Interviewer: How does an antibody hold a site where greasy side chains sit among arginines, much of it on loops with backbone to hydrogen-bond? That is the problem posed by this putative restriction endonuclease domain-containing protein from Gloeobacter.

The target is: MIARLKQSLLGWVEPLGLGVVLDRGGCNATAPDLAFLAMNRLRNAPFRLGLPVPDLVVKVESAPSQREALTRQIQSWLDRGVVVCLLVETWAKTVSIFREGQVVTLGLEEVLSLPEILPGWEWKLAAL

The starting Fv is: VH: QVQLKESGPGLVAPSQSLSITCTVSGFSSTDHSDNWVRQPPGKGLEWLGMIDDDGSTDYNSALKSRLSISKDNSKSQVFLKMNSLHTDDTARYYCARYEEGSKNYWGQGTTLTVSS VL: DIQMTQSPASLSASVGETVTITCRASGNIDILLAWYQQKQGKSPQLLVYYAFLLNDGVPSRFSGSGSGTQYSLKINSLQPEDFGSYYCQHAYSTPPTFGGGTKLEIK

Co-folded model of the target and the binder:
């Protein structure tokens, strides 16, 4: 699931020069599994210790018992300026889209789009 | 347009303390990080530590027990203090200010010689 | 601590040649890498940040690339003003260490 999402993001972002996709999988429980930083954010960020705040973070939820901790983590990212957080719920085969003040959950029949940060990009969840 | 200038004692005896001042002039962003870097004669660059715009500091772990970085925003000055000097501390000392994106400013550096 | 292994330590090349300098990090640094040029007797100057973004005023004959643990600085069509020392530095974690440097001599 997350590997297919990564390939879809890379296939869109790299040819168009839109930014960078970073694979953070396996780093630690508090790191996102994927991050996207738009080119404009990179150009404008101070070059200092640590990664600039991403536009998109993605985290995997492998079991429903993780929800409370992951929700707190997602809120922390949004508070710091992340535009969109995706929670990939592998146990349910769904994706939840977290934006400031709202959550939307998509199932296999639906198409994910993030027009505020990735205009024109679509990901068909049936490809999970 | 932003300029940095280091000033320090030039020559110091072993076991004494070093104090170097970096003075920042020109119009600079409030969102910045000030760094101290040294270069021994004929050798490479070594990062010493930093202070962010909010006053947070980080230091080179090998030198942390001897280093202190502070600043006075009202005077546009950044300070490096190093205790317990030895001859291996002989180097050119630079301050550098990192601002958004491509804005990266270095002073000309000041030479410290640690010698009896 | 993340160590930066920079190679070659020294390099001799003619005007008009293309050269490549490399840095390897001992752990992933997520494109958090800068390249600096230091001319004899001068302060370092930023060339590249975030592995591939050119600093303002840097000629397009300079280019940076890499990800993860391996990074390169390429200089196309060397000019007399390009000789000096080159350093990489990561910004992934404290301490943000420098590479050992590359001295570029033009013949």
């Amino acid at each position: 699931m997350i590997a297919r999402l990564k390939q879809s993001l890379l296939g869109w972002v790299e040819p168009l020069g839109l930014g960078v996709v970073l694979d953070r999988g396996g780093c630690n429980a508090t790191a996102p599994d994927l991050a996207f930083l738009a080119m404009n954010r990179l150009r404008n960020a101070p070059f200092r210790l640590g990664l600039p705040v991403p536009d998109l973070v993605v985290k995997v939820e492998s079991a429903p018992s993780q929800r409370e901790a992951l929700t707190r983590q997602i809120q922390s990212w949004l508070d710091r300026g992340v535009v969109v957080c995706l929670l990939v719920e592998t146990w349910a085969k769904t994706v939840s889209i977290f934006r400031e003040g709202q959550v939307v959950t998509l199932g296999l029949e639906e198409v994910l789009s993030l027009p505020e940060i990735l205009p024109g990009w679509e990901w068909k969840l049936a490809a999970l | 347009q932003v300029q940095l200038k280091e000033s320090g004692p030039g020559l110091v005896a072993p076991s004494q303390s070093l104090s170097i001042t970096c003075t920042v002039s020109g119009f600079s962003s409030t969102d910045h990080s000030d760094n101290w870097v040294r270069q021994p004669p004929g050798k490479g660059l070594e990062w010493l530590g930093m202070i962010d715009d909010d006053g947070s500091t980080d230091y080179n772990s090998a030198l942390k027990s001897r280093l202190s970085i502070s600043k006075d925003n009202s005077k546009s000055q950044v300070f490096l203090k190093m205790n317990s000097l030895h001859t291996d501390d002989t180097a050119r000392y630079y301050c550098a200010r990192y601002e958004e994106g491509s804005k990266n400013y270095w002073g000309q550096g000041t030479t410290l010689t640690v010698s009896s | 601590d993340i160590q930066m292994t920079q190679s070659p330590a020294s390099l001799s090349a003619s005007v008009g040649e293309t050269v490549t300098i490399t840095c390897r990090a001992s752990g992933n640094i997520d494109i958090l890498l800068a390249w600096y040029q230091q001319k004899q007797g001068k302060s370092p100057q930023l060339l590249v940040y975030y592995a591939f973004l050119l600093n303002d005023g840097v000629p397009s004959r300079f280019s940076g690339s890499g990800s993860g643990t391996q990074y390169s600085l390429k200089i196309n069509s060397l000019q007399p003003e390009d000789f000096g020392s080159y350093y990489c530095q990561h910004a992934y974690s404290t301490p943000p260490t420098f590479g050992g440097g590359t001295k570029l001599e033009i013949k």

Designer: Every structure and outcome here is computed, not measured. Numbering is sequential along each chain. I mark antibody residues VH or VL; unmarked ones belong to the target. Each step is compared with the parent, the best design so far.

Interviewer: What comes of VH S33N and S102R with VL I31V?

Designer: Predicted binding is weaker. VH Arg102 lies against Arg43, where like charges probably repel. VH Asn33 loses serine's packing on Arg48, and the shorter VL Val31 hardly reaches Val20.

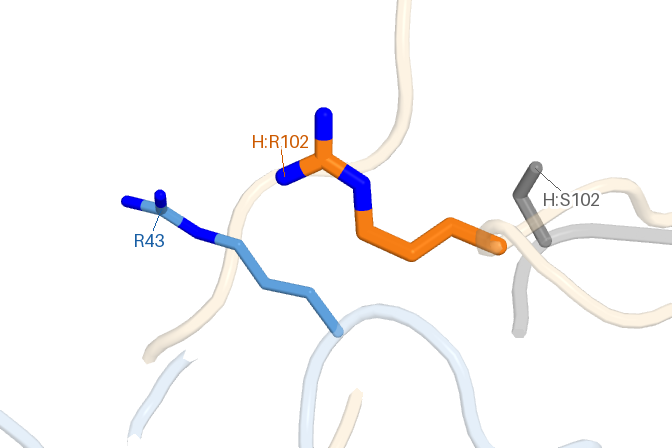
VH S102R beside Arg43, with the old side chain gray, the new one orange and target residues blue. In every panel, a dashed line is a polar contact in that particular model; the text follows the consensus of the predictions, so the two can differ.

Interviewer: And VL L33F, A34P and Y92F?

Designer: They are predicted to destabilize the complex greatly. VL Pro34 still meets Phe47, and the other two positions had only light contacts. But VL Tyr50 loses its packing on Phe47 and its hydrogen bond to the Pro46 backbone, suggesting that the altered CDR-L1 disturbs its neighbor.

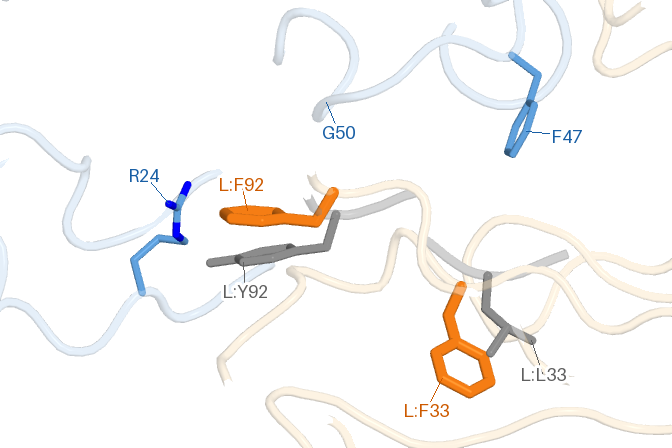
VL Y92F and L33F with Arg24, Phe47 and Gly50.

Interviewer: What about VH Y98N with VL D30Q and L33V?

Designer: Predicted binding is improved, and this becomes the parent. VH Tyr98 rested against Phe47, whereas asparagine hydrogen-bonds to its backbone. VL Gln30 trades a salt bridge with Arg24 for a hydrogen bond to the Asp23 backbone, while VL residue 33 still only grazes Phe47. Amides may suit this accessible backbone, though no substitution is isolated.

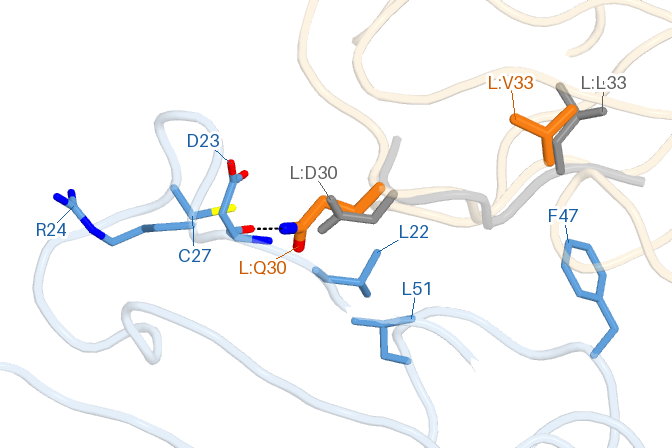
VL D30Q and L33V with Asp23, Arg24, Cys27 and Phe47.

Interviewer: How do VH S33F and D34V with VL P96A fare?

Designer: They give a better predicted binder and are carried forward. VH Phe33 offers Arg48 an aromatic ring in place of serine, often a good partner for arginine. VH Val34 makes no steady contact. VL Ala96 gives up Leu49, which VL Thr94 picks up. A backbone hydrogen bond to Arg48 passes from VH His32 to VH Asn98, although VH Arg97 now brings a like charge nearby. The gain may come from this whole rearrangement.

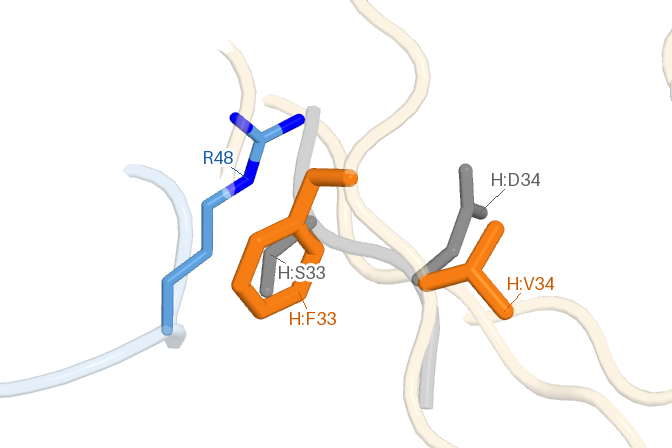
VH S33F and D34V near Arg48, with the old binder laid onto the new pose.

Interviewer: What do VH D58Y with VL L32G and T94S do?

Designer: Predicted binding is essentially unchanged, so the parent stays. VH Tyr58 reaches Leu49, as aspartate did not, joining VH Met50 and VL Ser94 there. VL Gly32 loses leucine's packing on Gly50 and Leu51. Gain and loss might cancel.

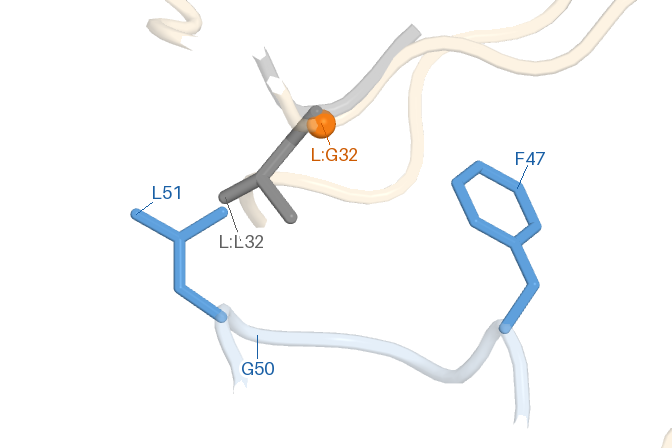
VL L32G with Phe47, Gly50 and Leu51.

Interviewer: Suppose VH D58Y and VL T94S come with VL S93N instead?

Designer: Predicted binding again stays about level. VH Tyr58 covers Leu49, but VL Asn93 and Ser94 only brush it, and VH Asn98 loses its bond to the Phe47 backbone. Even with VL Leu32 retained, the tyrosine contact brings no evident net benefit.

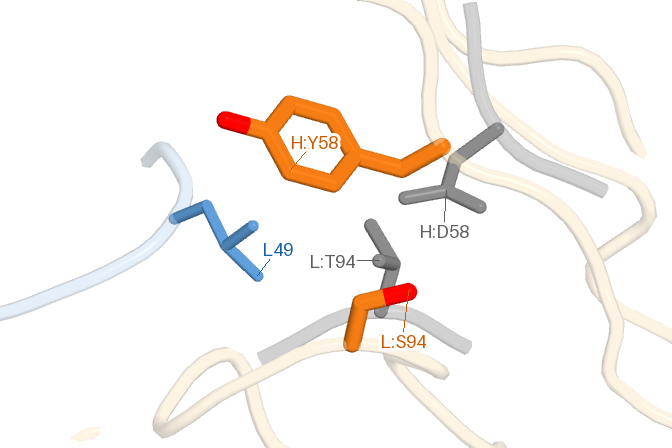
VL T94S and VH D58Y around Leu49.

Interviewer: And VL L32G, L53V and N55V?

Designer: This is neither a better nor a poorer predicted binder. VL Val53 keeps leucine's contacts with Leu42 and Arg43, and VL residue 55 stays off the target. Glycine again sheds packing, but VL Tyr50 gains contact with Pro46 and Leu51, perhaps compensating.

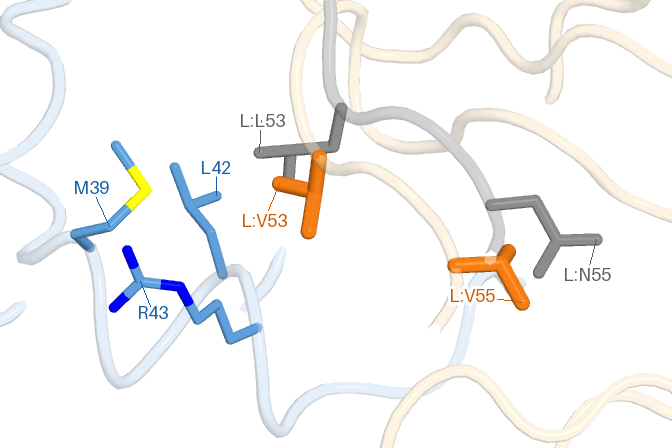
VL L53V and N55V with Met39, Leu42 and Arg43.

Interviewer: What happens with VH M50L plus VL I31P and Y50T?

Designer: Predicted binding is far weaker, and no reliable pose emerges. In the parent, VL Tyr50 touches Leu42, Ala45, Phe47 and Pro52 while bonding to the Pro46 backbone, and VL Ile31 covers Val20 and Leu22. Threonine is probably too short to replace that ring, and proline may distort CDR-L1.

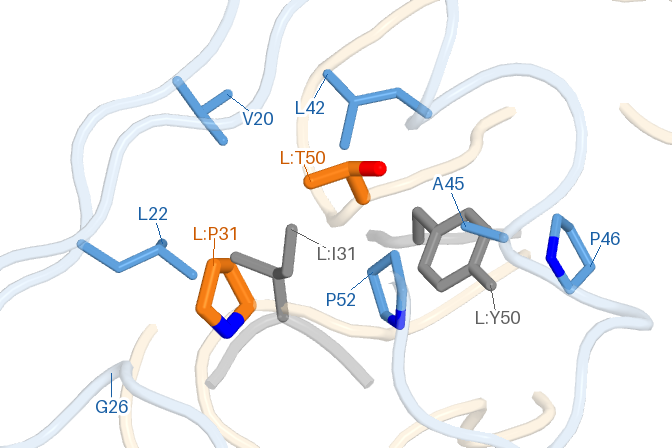
VL Y50T and I31P with Val20, Leu22, Leu42, Pro46 and Pro52.

Interviewer: How about VL Y50L, F52M and S93L?

Designer: That is a much poorer predicted binder, again without a trustworthy pose. Leucine lacks the ring and hydroxyl of VL Tyr50, and flexible methionine replaces the VL Phe52 ring that lay on Val20 and Met39. Being hydrophobic may not be enough here.

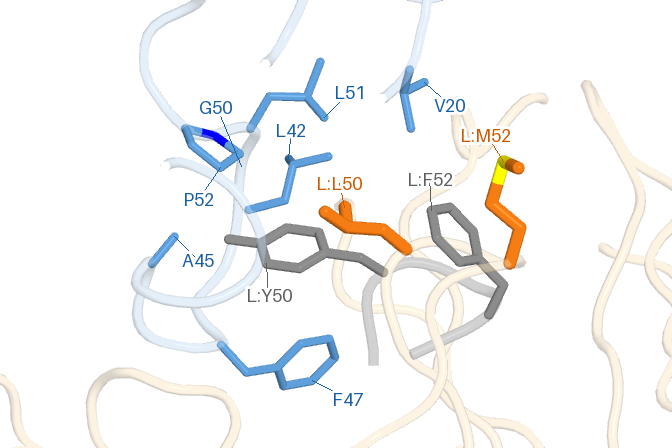
VL Y50L and F52M with Val20, Leu42, Phe47 and Pro52.

Interviewer: What follows from VH M50L and G101S with VL A91T?

Designer: Predicted binding is reduced. VH Leu50 gains packing on Leu49, and VL Thr91 preserves alanine's contacts with Phe47 and Gly50. However, VH Ser101 loses glycine's backbone hydrogen bond with Asn44, and the VH Asn98 bond to Arg48 goes too. CDR-H3 may need glycine's conformational freedom.

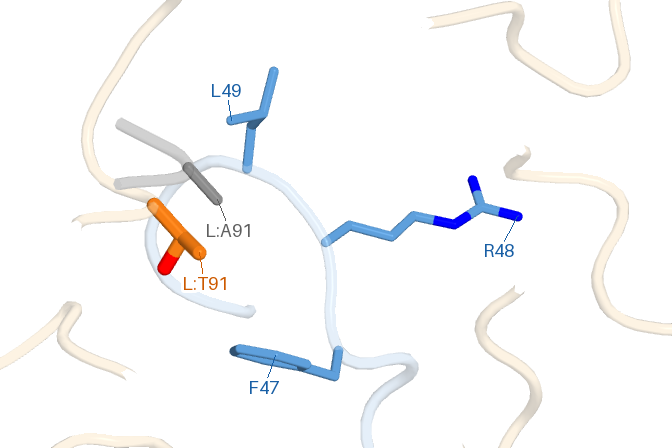
VL A91T with Phe47, Arg48 and Leu49.

Interviewer: And the step with VH D31K and S102D plus VL Y50I?

Designer: It is predicted to destabilize the complex severely. VH Lys31 forfeits the salt bridge to Arg48, while VH Asp102 forms none with Arg43. VL Ile50 still meets Leu42 and Phe47 but loses Ala45, Pro52 and the Pro46 hydrogen bond. Both the charge reversal and the missing tyrosine plausibly contribute.

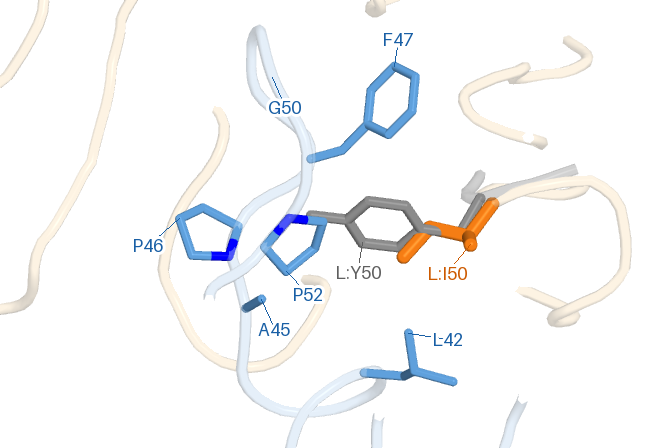
VL Y50I with Leu42, Ala45, Pro46, Phe47 and Pro52.

Interviewer: What of VH E100R with VL L53T and Y92F?

Designer: Predicted binding is much weaker. VL Thr53 loses Leu42, which similarly sized valine retained, so polarity may be the trouble. VL Phe92 slips from Cys27. VH Arg100 skims the target as glutamate did, but adds positive charge to an arginine-bearing site. A new salt bridge from VH Asp52 to Arg48 does not make up the difference.

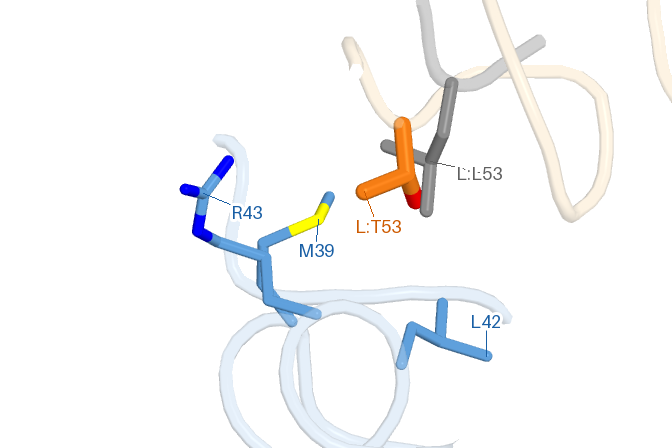
VL L53T with Met39, Leu42 and Arg43.

Interviewer: Where do VH D53I with VL L32A and V33I lead?

Designer: To a poorer predicted binder. VL Ala32 loses packing on Gly50 and Leu51, yet glycine was tolerated there, so that alone is an unlikely cause. The other two positions remain marginal contacts. VH Asn98 loses its Arg48 bond, but the contacts give no clear explanation.

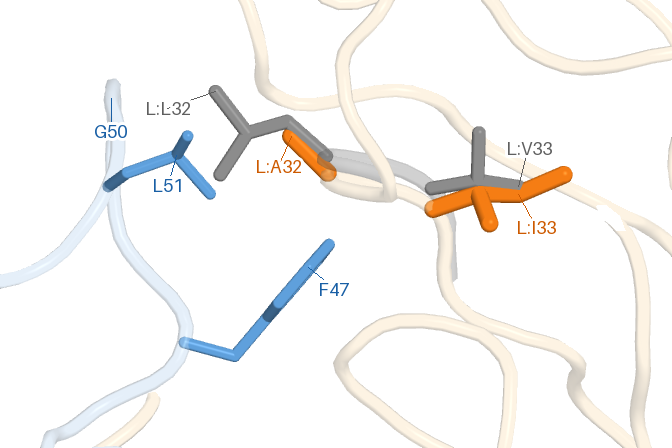
VL L32A and V33I with Phe47, Gly50 and Leu51.

Interviewer: How do VH E99F and E100V with VL A34F turn out?

Designer: Predicted binding is sharply reduced. VH Phe99 and Val100 gain packing on Leu49 and Phe47 respectively, but VL Phe34 loses alanine's contact with Phe47, and VH Asn98 loses its hydrogen bonds to Phe47 and Arg48. The ring may not fit where alanine sat, and removing the negative charges could also hurt.

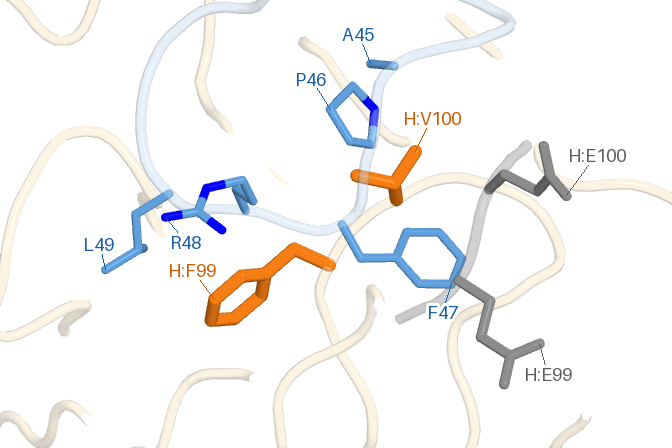
VH E100V and E99F with Pro46, Phe47, Arg48 and Leu49, the old binder laid onto the new pose.

Interviewer: What about VL F52S, A91V and Y92I?

Designer: They make a far poorer predicted binder. VL Ser52 abandons Val20 and Met39, and VL Ile92 leaves Cys27. VL Val91 keeps alanine's contacts and adds Arg48, so the lost aromatic rings seem the likelier cause.

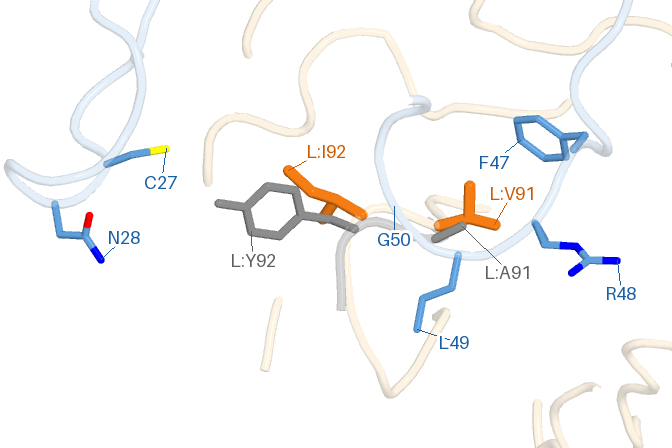
VL A91V and Y92I with Cys27, Phe47, Arg48 and Gly50.

Interviewer: And VH S102A with VL Q30W and L53P?

Designer: These are predicted to destabilize the complex strongly. VL Trp30 spreads over Leu22, Asp23, Gly25 and Gly26, but glutamine's bond to the Asp23 backbone disappears, as does that of VL Asn28 to Gly25. VH Ala102 stays peripheral. VL Pro53 keeps its contacts yet may strain CDR-L2, since VL Phe52 loses Met39.

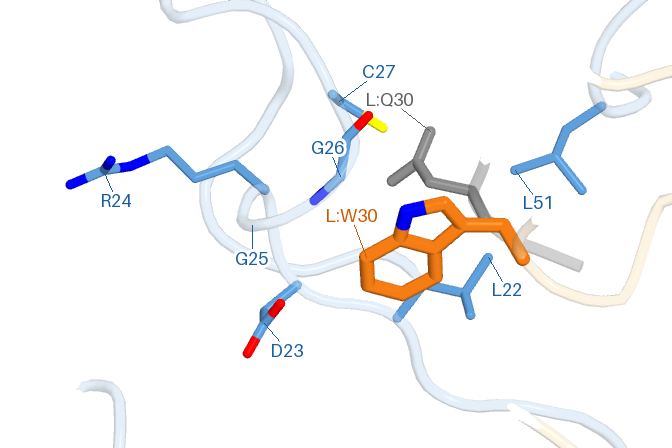
VL Q30W with Leu22, Asp23, Gly25 and Gly26.

Interviewer: What results from VH D31Q and E100A with VL I31F?

Designer: Predicted binding is greatly reduced. Neutral VH Gln31 loses the Arg48 salt bridge. VL Phe31 covers Val20 and Leu22 as isoleucine did, and VH Ala100 remains a glancing contact. Hydrogen bonds to Gly25, Asn44 and Arg48 vanish elsewhere, so the cost probably lies in the polar contacts.

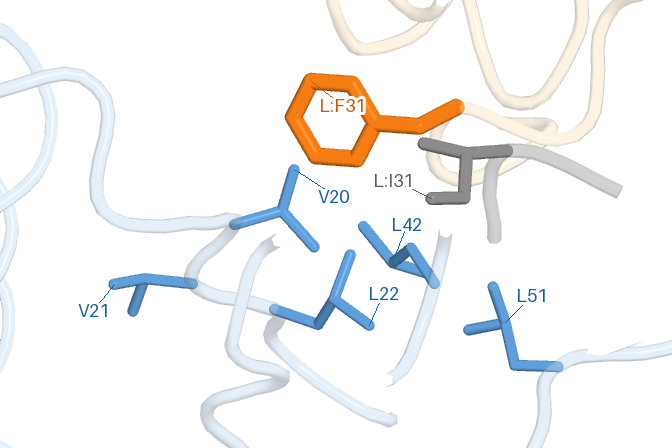
VL I31F with Val20, Leu22, Leu42 and Leu51.

Interviewer: Which design is best overall?

Designer: The one from the fourth step, carrying VH S33F, D34V and Y98N with VL D30Q, L33V and P96A. Its predicted binding is stronger than the starting Fv's, and its interface is modelled with confidence.

Its sequence is: VH: QVQLKESGPGLVAPSQSLSITCTVSGFSSTDHFVNWVRQPPGKGLEWLGMIDDDGSTDYNSALKSRLSISKDNSKSQVFLKMNSLHTDDTARYYCARNEEGSKNYWGQGTTLTVSS VL: DIQMTQSPASLSASVGETVTITCRASGNIQILVAWYQQKQGKSPQLLVYYAFLLNDGVPSRFSGSGSGTQYSLKINSLQPEDFGSYYCQHAYSTPATFGGGTKLEIK

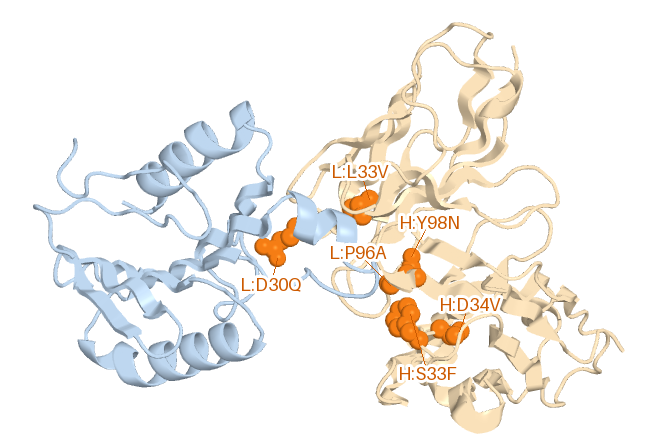
The final complex, with the target pale blue, the binder pale orange and side chains that differ from the start as orange spheres.

Interviewer: So what does this target want from a binder?

Designer: Substitutions came in groups, so individual roles are inferred. The predictions favor a hydrophobic core around Phe47, with tyrosine at VL 50 supplying both ring and hydrogen bond, and small alanines at VL 34 and 91. Beside it, they favor aromatic VL Phe52 and Tyr92, and nonpolar side chains at VL 31 and 53 against Val20, Leu22 and Leu42.

Arg48 is best met by an acid at VH 31, with a ring at VH 33. The target's backbone is suited by amides at VH 98 and VL 28 and 30, and by glycine at VH 101. VL 32 and the edge near Leu49 appear more forgiving. The predictions disfavor added positive charge, new prolines in CDR-L1 or CDR-L2, and hydrophobic bulk gained at the expense of backbone hydrogen bonds.